The target is a putative enzyme related to lactoylglutathione lyase, from a Methanofollis species, or possibly one domain of that enzyme.

Target sequence: MPTVTWFEIPAADTGRAKKFYQSLFGWKVRPFPAEFKEDFWMVETGGEVGGDLFRREAPDQQMMIYIDVPSIEAYLQRVVDLGGQVLTGKTEVPGMGFLAVCEDTEKNRFGLWEGAGGSGE

Starting nanobody, numbered sequentially like the target: QVQLQESGGGLVQAGGSLRLSCAASGSTFSINNFGWYRQAPGKEREFVAGIFFGDWTVYADSVKGRFTISRDNDTVYLQMNSLKPEDTAVYYCAASLSRRFFQAWIFDYWGQGTQVTVSS

All structures and binding changes described here are computational predictions, not observations.

## Step 1: R100L

The starting design is our first running best. Its R100, in CDR3, lies against target E8, F54 and E57 and forms a salt bridge with E8. The R100L substitution is predicted to reduce affinity sharply, and we keep arginine. The variant cannot be placed reliably on the target. Leucine is shorter and uncharged, so the likely cost is the salt bridge.

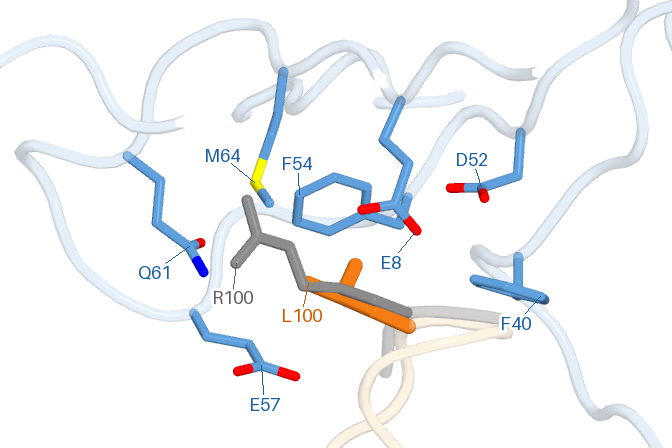
R100L near target E8, F54 and E57, with the old side chain gray, the new one orange and target residues blue. Throughout, dashed lines are the polar contacts of just the one model drawn; a bond that most other predictions lack is treated as absent in the text.

## Step 2: Q103G

Q103, also in CDR3, hydrogen-bonds to target Y66 and touches target V101. For the Q103G variant, predicted binding deteriorates, so glutamine stays. Glycine makes no lasting contact. Binder F102 gains target L99, but binder R100 and F101 lose some of their packing, which suggests that glutamine also steadies its neighbors.

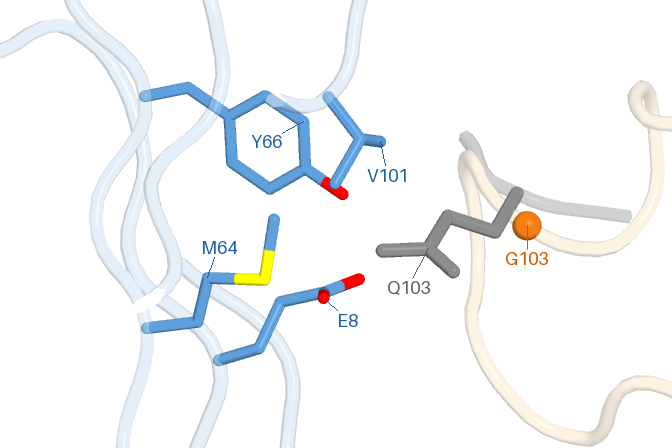
Q103G with target Y66 and V101.

## Step 3: F53W, G54Y, R99K, R100L

In CDR2, F53 rests on target F40, while G54 has no regular partner. In CDR3, R99 lies against the like-charged target R55 and makes a backbone hydrogen bond to target E57; R100 pairs with target E8. The predicted consequence of these substitutions is a loss of binding, and none is kept. No dependable pose emerges. R100L could suffice to explain this, although the drop is smaller than with R100L alone.

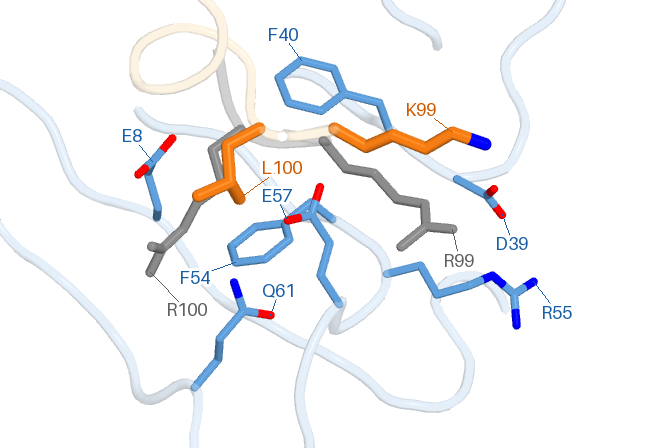
R100L and R99K near target E8, R55 and E57.

## Step 4: F102S

CDR3 residue F102 sits against the aromatic target residues W6, Y66 and W113. The F102S substitution lowers predicted affinity and is dropped. The variant's placement is uncertain; a small, polar serine probably leaves this hydrophobic patch poorly covered.

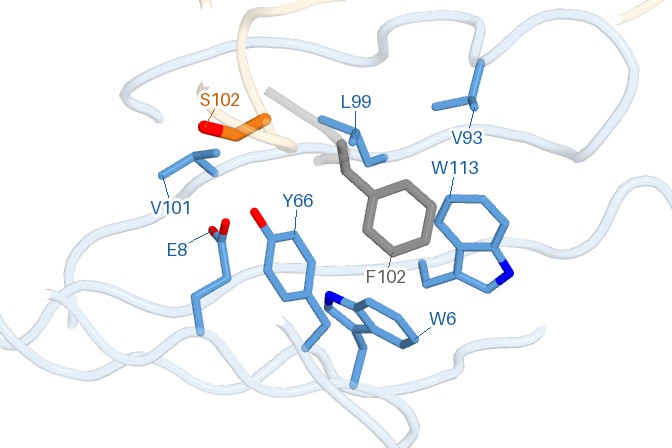
F102S with target W6, Y66 and W113.

## Step 5: N32E, F101Y, Q103I, I106L

N32, in CDR1, has no stable contact. In CDR3, F101 nestles among target W6, F32, F40, D52 and M96, Q103 bonds to target Y66, and I106 meets target T88 and L99. For the combined variant, modelled binding deteriorates greatly, and the running best stands. There is no trustworthy pose. Isoleucine cannot make glutamine's hydrogen bond, and tyrosine's hydroxyl may crowd its site, but the effects cannot be separated.

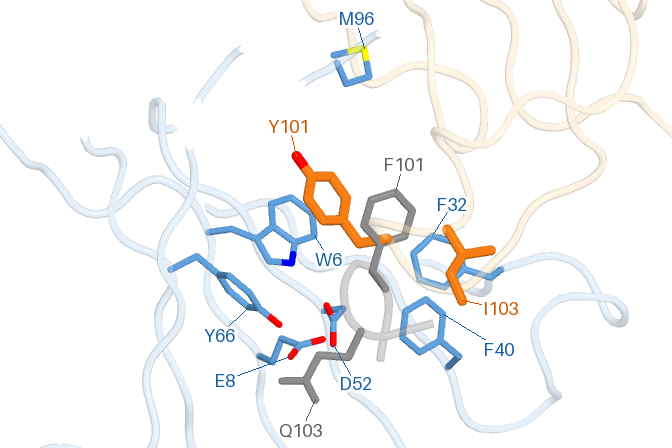
F101Y and Q103I near target W6, F32, F40 and Y66.

## Step 6: F53G

F53 puts its ring against target F40. The predicted consequence of F53G is a gain in binding, and this variant becomes the running best.

G53 only grazes target D39 and F40, but its neighbors engage. Binder F52 now meets target F40, which binder F101 leaves. The backbone of binder G54 hydrogen-bonds to target D39, although binder D55 also comes near that like charge. Removing the ring probably lets CDR2 settle more closely against the target.

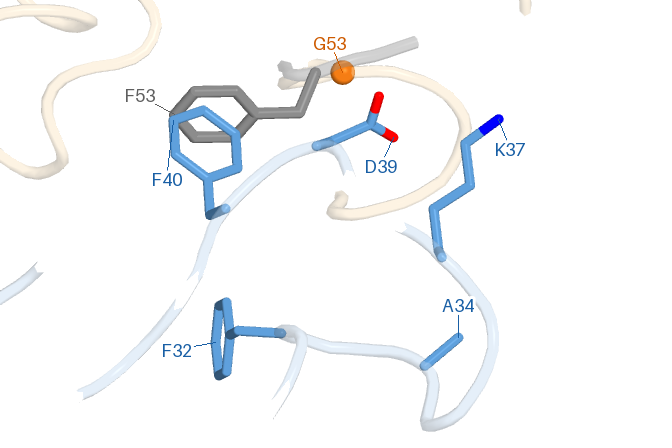
F53G with target D39 and F40.

## Step 7: D55S

D55, in CDR2, sits close to target D39, another negative residue. The D55S substitution is predicted to weaken affinity substantially, so aspartate stays. No reliable pose is found. Removing a repulsion would ordinarily help, and the contacts do not explain this result.

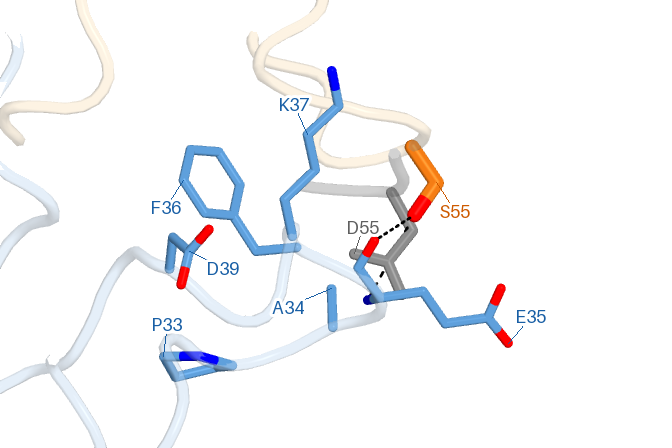
D55S near target K37 and D39.

## Step 8: F52L

F52, in CDR2, leans on target F40. For the F52L variant, computed binding improves, making it the running best. Leucine keeps that contact, and binder F102 now reaches target V93. A smaller hydrophobic side chain may fit more comfortably beside the target's ring.

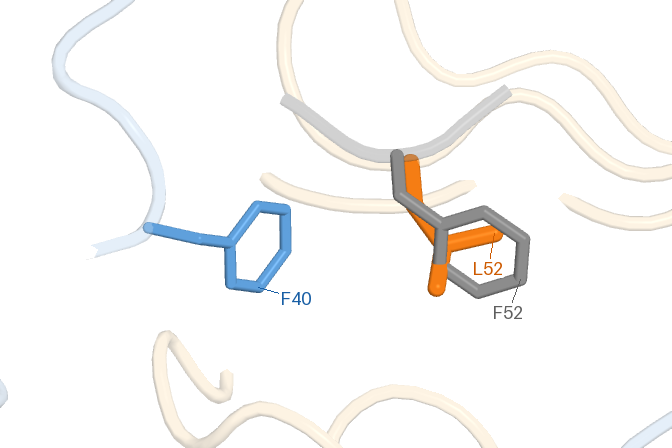
F52L with target F40.

## Step 9: W56R

In the running best, CDR2 residue W56 covers target F32, P33 and F40. The predicted consequence of W56R is a large loss of binding, and tryptophan is retained. The variant finds no convincing pose. A flexible, charged side chain is probably a poor replacement for a broad ring on this nonpolar surface.

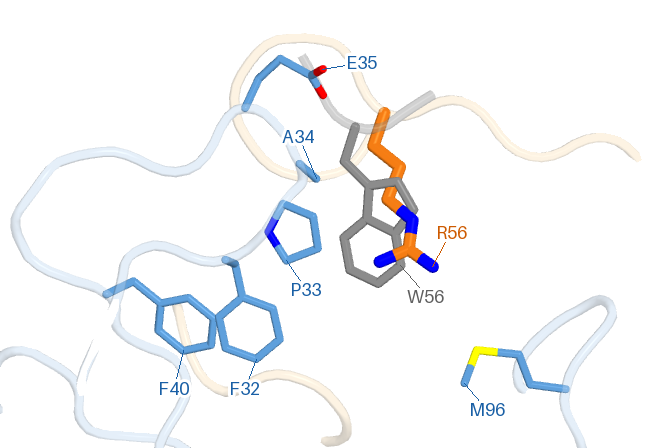
W56R with target F32, P33 and F40.

## Step 10: G54L, D55L, S98L, F102L

In CDR2, G54 bonds through its backbone to target D39, and D55 now forms a salt bridge with target K37. In CDR3, S98 hydrogen-bonds to target E57, while F102 touches target W6, V93, M96 and W113. Together, the substitutions greatly reduce predicted affinity and are discarded.

L54 and L55 merely brush target E35, L98 hardly reaches target E57, and binder L52 and W56 leave target F40. L102 still fits against target W6, Y66 and W113. The lost polar bonds and displaced CDR2 are plausible causes, though no substitution is isolated.

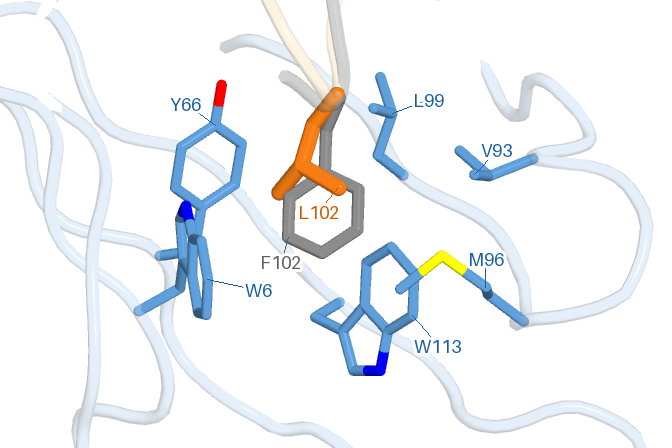
F102L with target W6, Y66 and W113.

## Step 11: W105R

W105, in CDR3, lies over target V93 and P94. For the W105R variant, predicted binding falls steeply, so the running best is unchanged. Its position on the target is unresolved. Valine and proline offer no charge to pair with arginine, and the flat tryptophan ring probably suits them better.

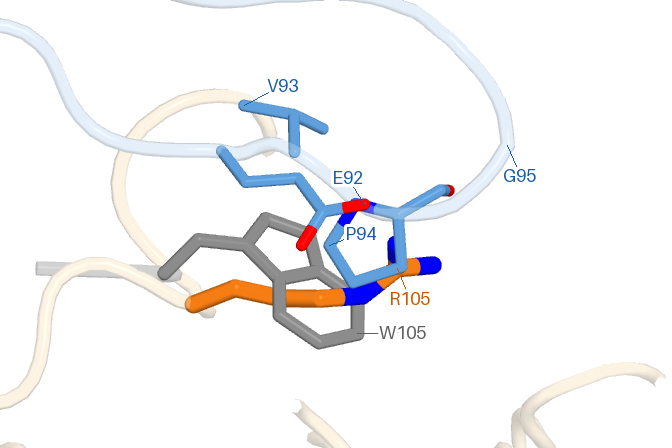
W105R laid onto the earlier design's pose, beside target V93 and P94.

## Step 12: L52G, G54L, R99K, F102E

L52 touches target F40, and G54 bonds to target D39. R99 now forms a salt bridge with target D39 while keeping its backbone bond to target E57, and F102 covers the patch around target W6. The modelled consequence of this set is a large loss of binding, and it is set aside. No credible pose results. Stripping the side chain from 52 and putting a charge at 102 could each undo hydrophobic packing.

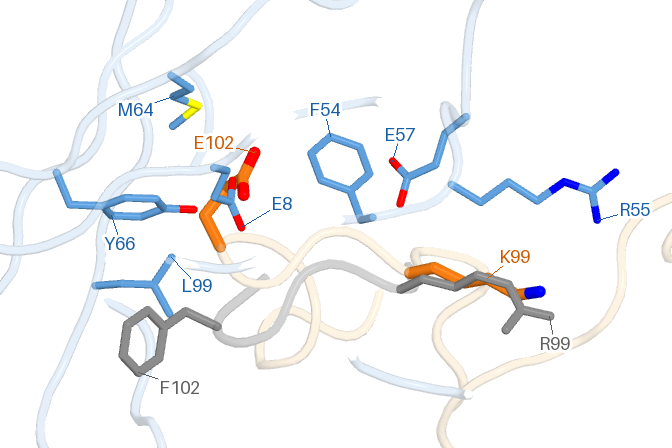
F102E and R99K laid onto the earlier design's pose, near target E8, E57 and Y66.

## Step 13: G54A

G54 contacts target D39 through its backbone. The G54A substitution is predicted to be roughly neutral for affinity, and we keep glycine. Alanine preserves the hydrogen bond, so there appears to be room for a methyl group but little benefit from one.

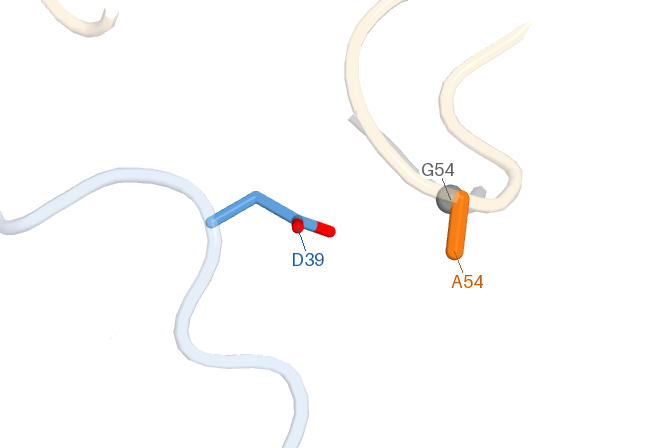
G54A with target D39.

## Step 14: V58D, S98T, R99H, R100F

V58, in CDR2, just reaches target P94. S98 bonds to target E57, while R99 and R100 form salt bridges with target D39 and E8, respectively. For this variant, computed binding deteriorates severely, and nothing is carried forward. The pose is too uncertain to interpret. Losing both arginines beside acidic residues is a plausible cause, although the other substitutions may contribute.

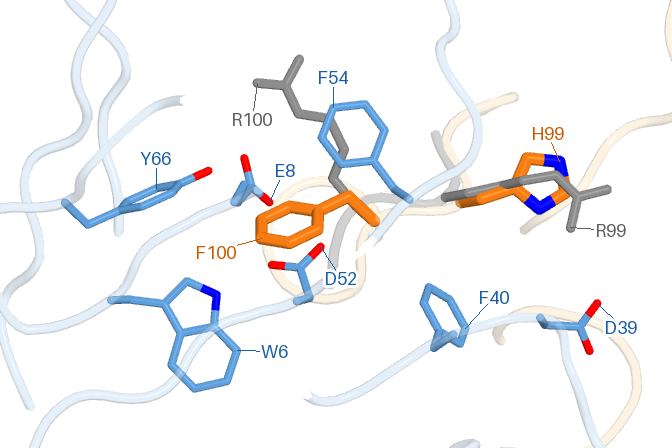
R100F and R99H laid onto the earlier design's pose, near target E8, D39 and F54.

## Step 15: G54H, D55Y, R99Q, F101E

G54 and R99 engage target D39, and D55 pairs with target K37. F101 sits among target W6, F32, M42, D52 and M96, with a backbone hydrogen bond to that aspartate. The predicted consequence is a large loss of binding, and the running best remains. The variant has no well-defined placement. Glutamate in a mostly nonpolar site beside target D52 looks costly, but so does removing the salt-bridging side chains.

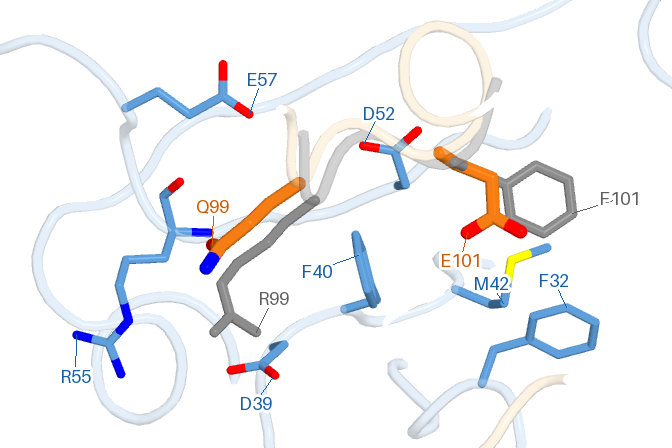
F101E and R99Q near target F32, D39, M42 and D52.

## Step 16: S98K

S98 hydrogen-bonds to target E57. The S98K substitution reduces predicted affinity, so serine stays. Despite its opposite charge, lysine scarcely contacts that glutamate. Binder G54 loses its bond to target D39 and binder D55 its packing with target K37, while binder N32, L52 and V58 pick up contacts. Serine's short reach probably suits the spacing better.

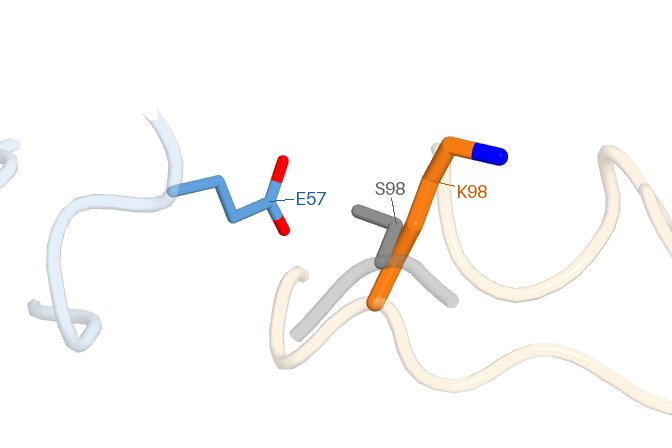
S98K with target E57.

## Step 17: F29S, N32Y, D55S, F102L

Neither F29 nor N32, both in CDR1, holds a consistent contact. D55 pairs with target K37, and F102 touches target W6, V93, M96 and W113. For the combined variant, predicted binding improves, and it becomes the running best.

Y32 hydrogen-bonds to the backbone of target D39 and rests on target F40. S55 stays against target K37 and bonds to target D39 through both backbone and side chain. L102 meets target W6, Y66 and W113, binder F101 regains target F40, and S29 remains uninvolved.

A firmer hold on target D39 and F40 is a plausible explanation, but no single substitution can take the credit. Notice that D55S was unfavorable in step 7 and F102L belonged to an unfavorable set in step 10: a substitution has to be judged in its context.

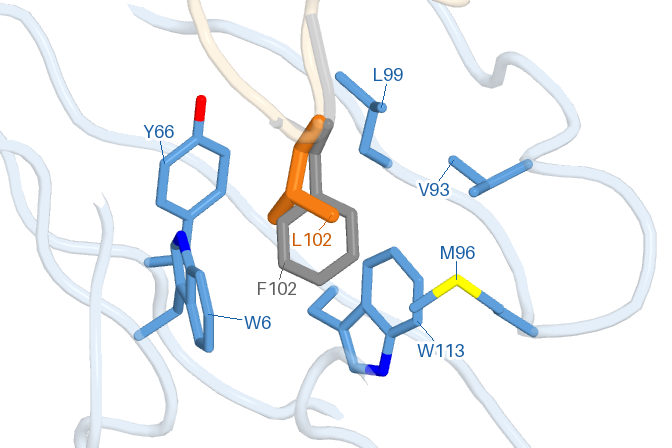
F102L with target W6, Y66, V93 and W113.

## Step 18: I106S

I106, in CDR3, rests against target T88 and L99. The predicted consequence of I106S is a large loss of binding, so isoleucine stays. Serine only skims target T88 and T91, and the pose shifts, with binder Y32 and L52 moving from target F40 to F36. Isoleucine's hydrophobic bulk probably helps fix the orientation of the whole nanobody.

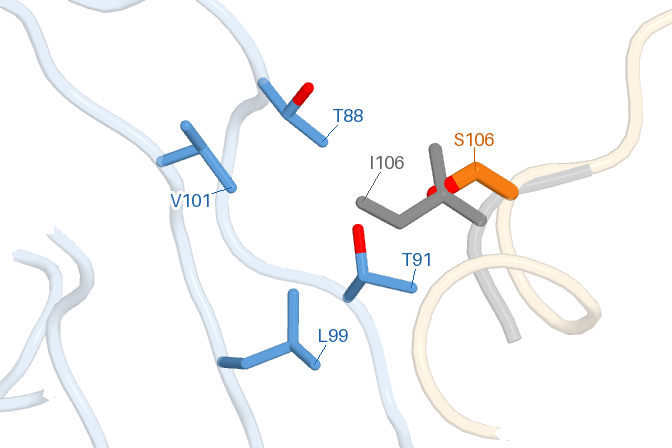
I106S with target T88, T91 and L99.

## What the predictions favor

The best design overall comes from step 17 and carries F29S, N32Y, F52L, F53G, D55S and F102L. Its interface is modelled with confidence, and its predicted binding is far better than that of the start.

Final sequence: QVQLQESGGGLVQAGGSLRLSCAASGSTSSIYNFGWYRQAPGKEREFVAGILGGSWTVYADSVKGRFTISRDNDTVYLQMNSLKPEDTAVYYCAASLSRRFLQAWIFDYWGQGTQVTVSS

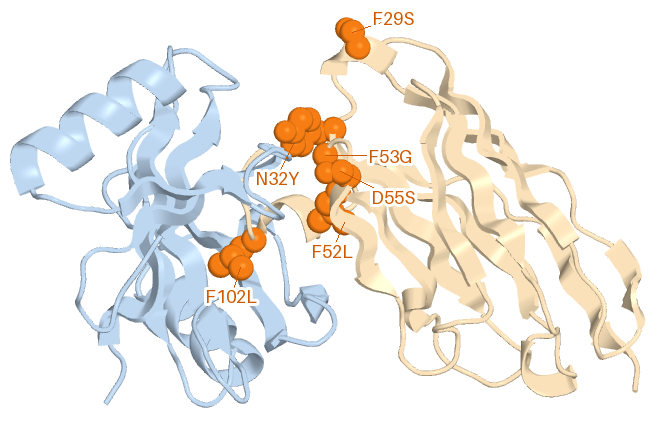
The whole final complex, with the target pale blue, the binder pale orange and side chains that differ from the start as orange spheres.

On the target's strands, the predictions favor hydrophobic CDR3 side chains: phenylalanine at 101 among target W6, F32 and M42, leucine or phenylalanine at 102 against target W6 and W113, and isoleucine at 106 against target T88 and L99. They also favor specific polar partners, with arginine at 100 for target E8, glutamine at 103 for target Y66, and serine at 98 near target E57. Binder R99 is retained but never varied alone.

Around target D39 and F40, the favored binder has leucine at 52, glycine at 53, and glycine or alanine at 54. Tyrosine at 32 and serine at 55 add hydrogen bonds there, though only as part of a combination. Tryptophan at 56 covers target F32 and P33, and tryptophan at 105 covers target V93 and P94, the latter also touched by framework F47.

The predictions argue against replacing either tryptophan with a charged residue, shrinking 102 or 106 to serine, removing the polar side chains at 100 and 103, lengthening 98 to lysine, or restoring a bulky ring at 53.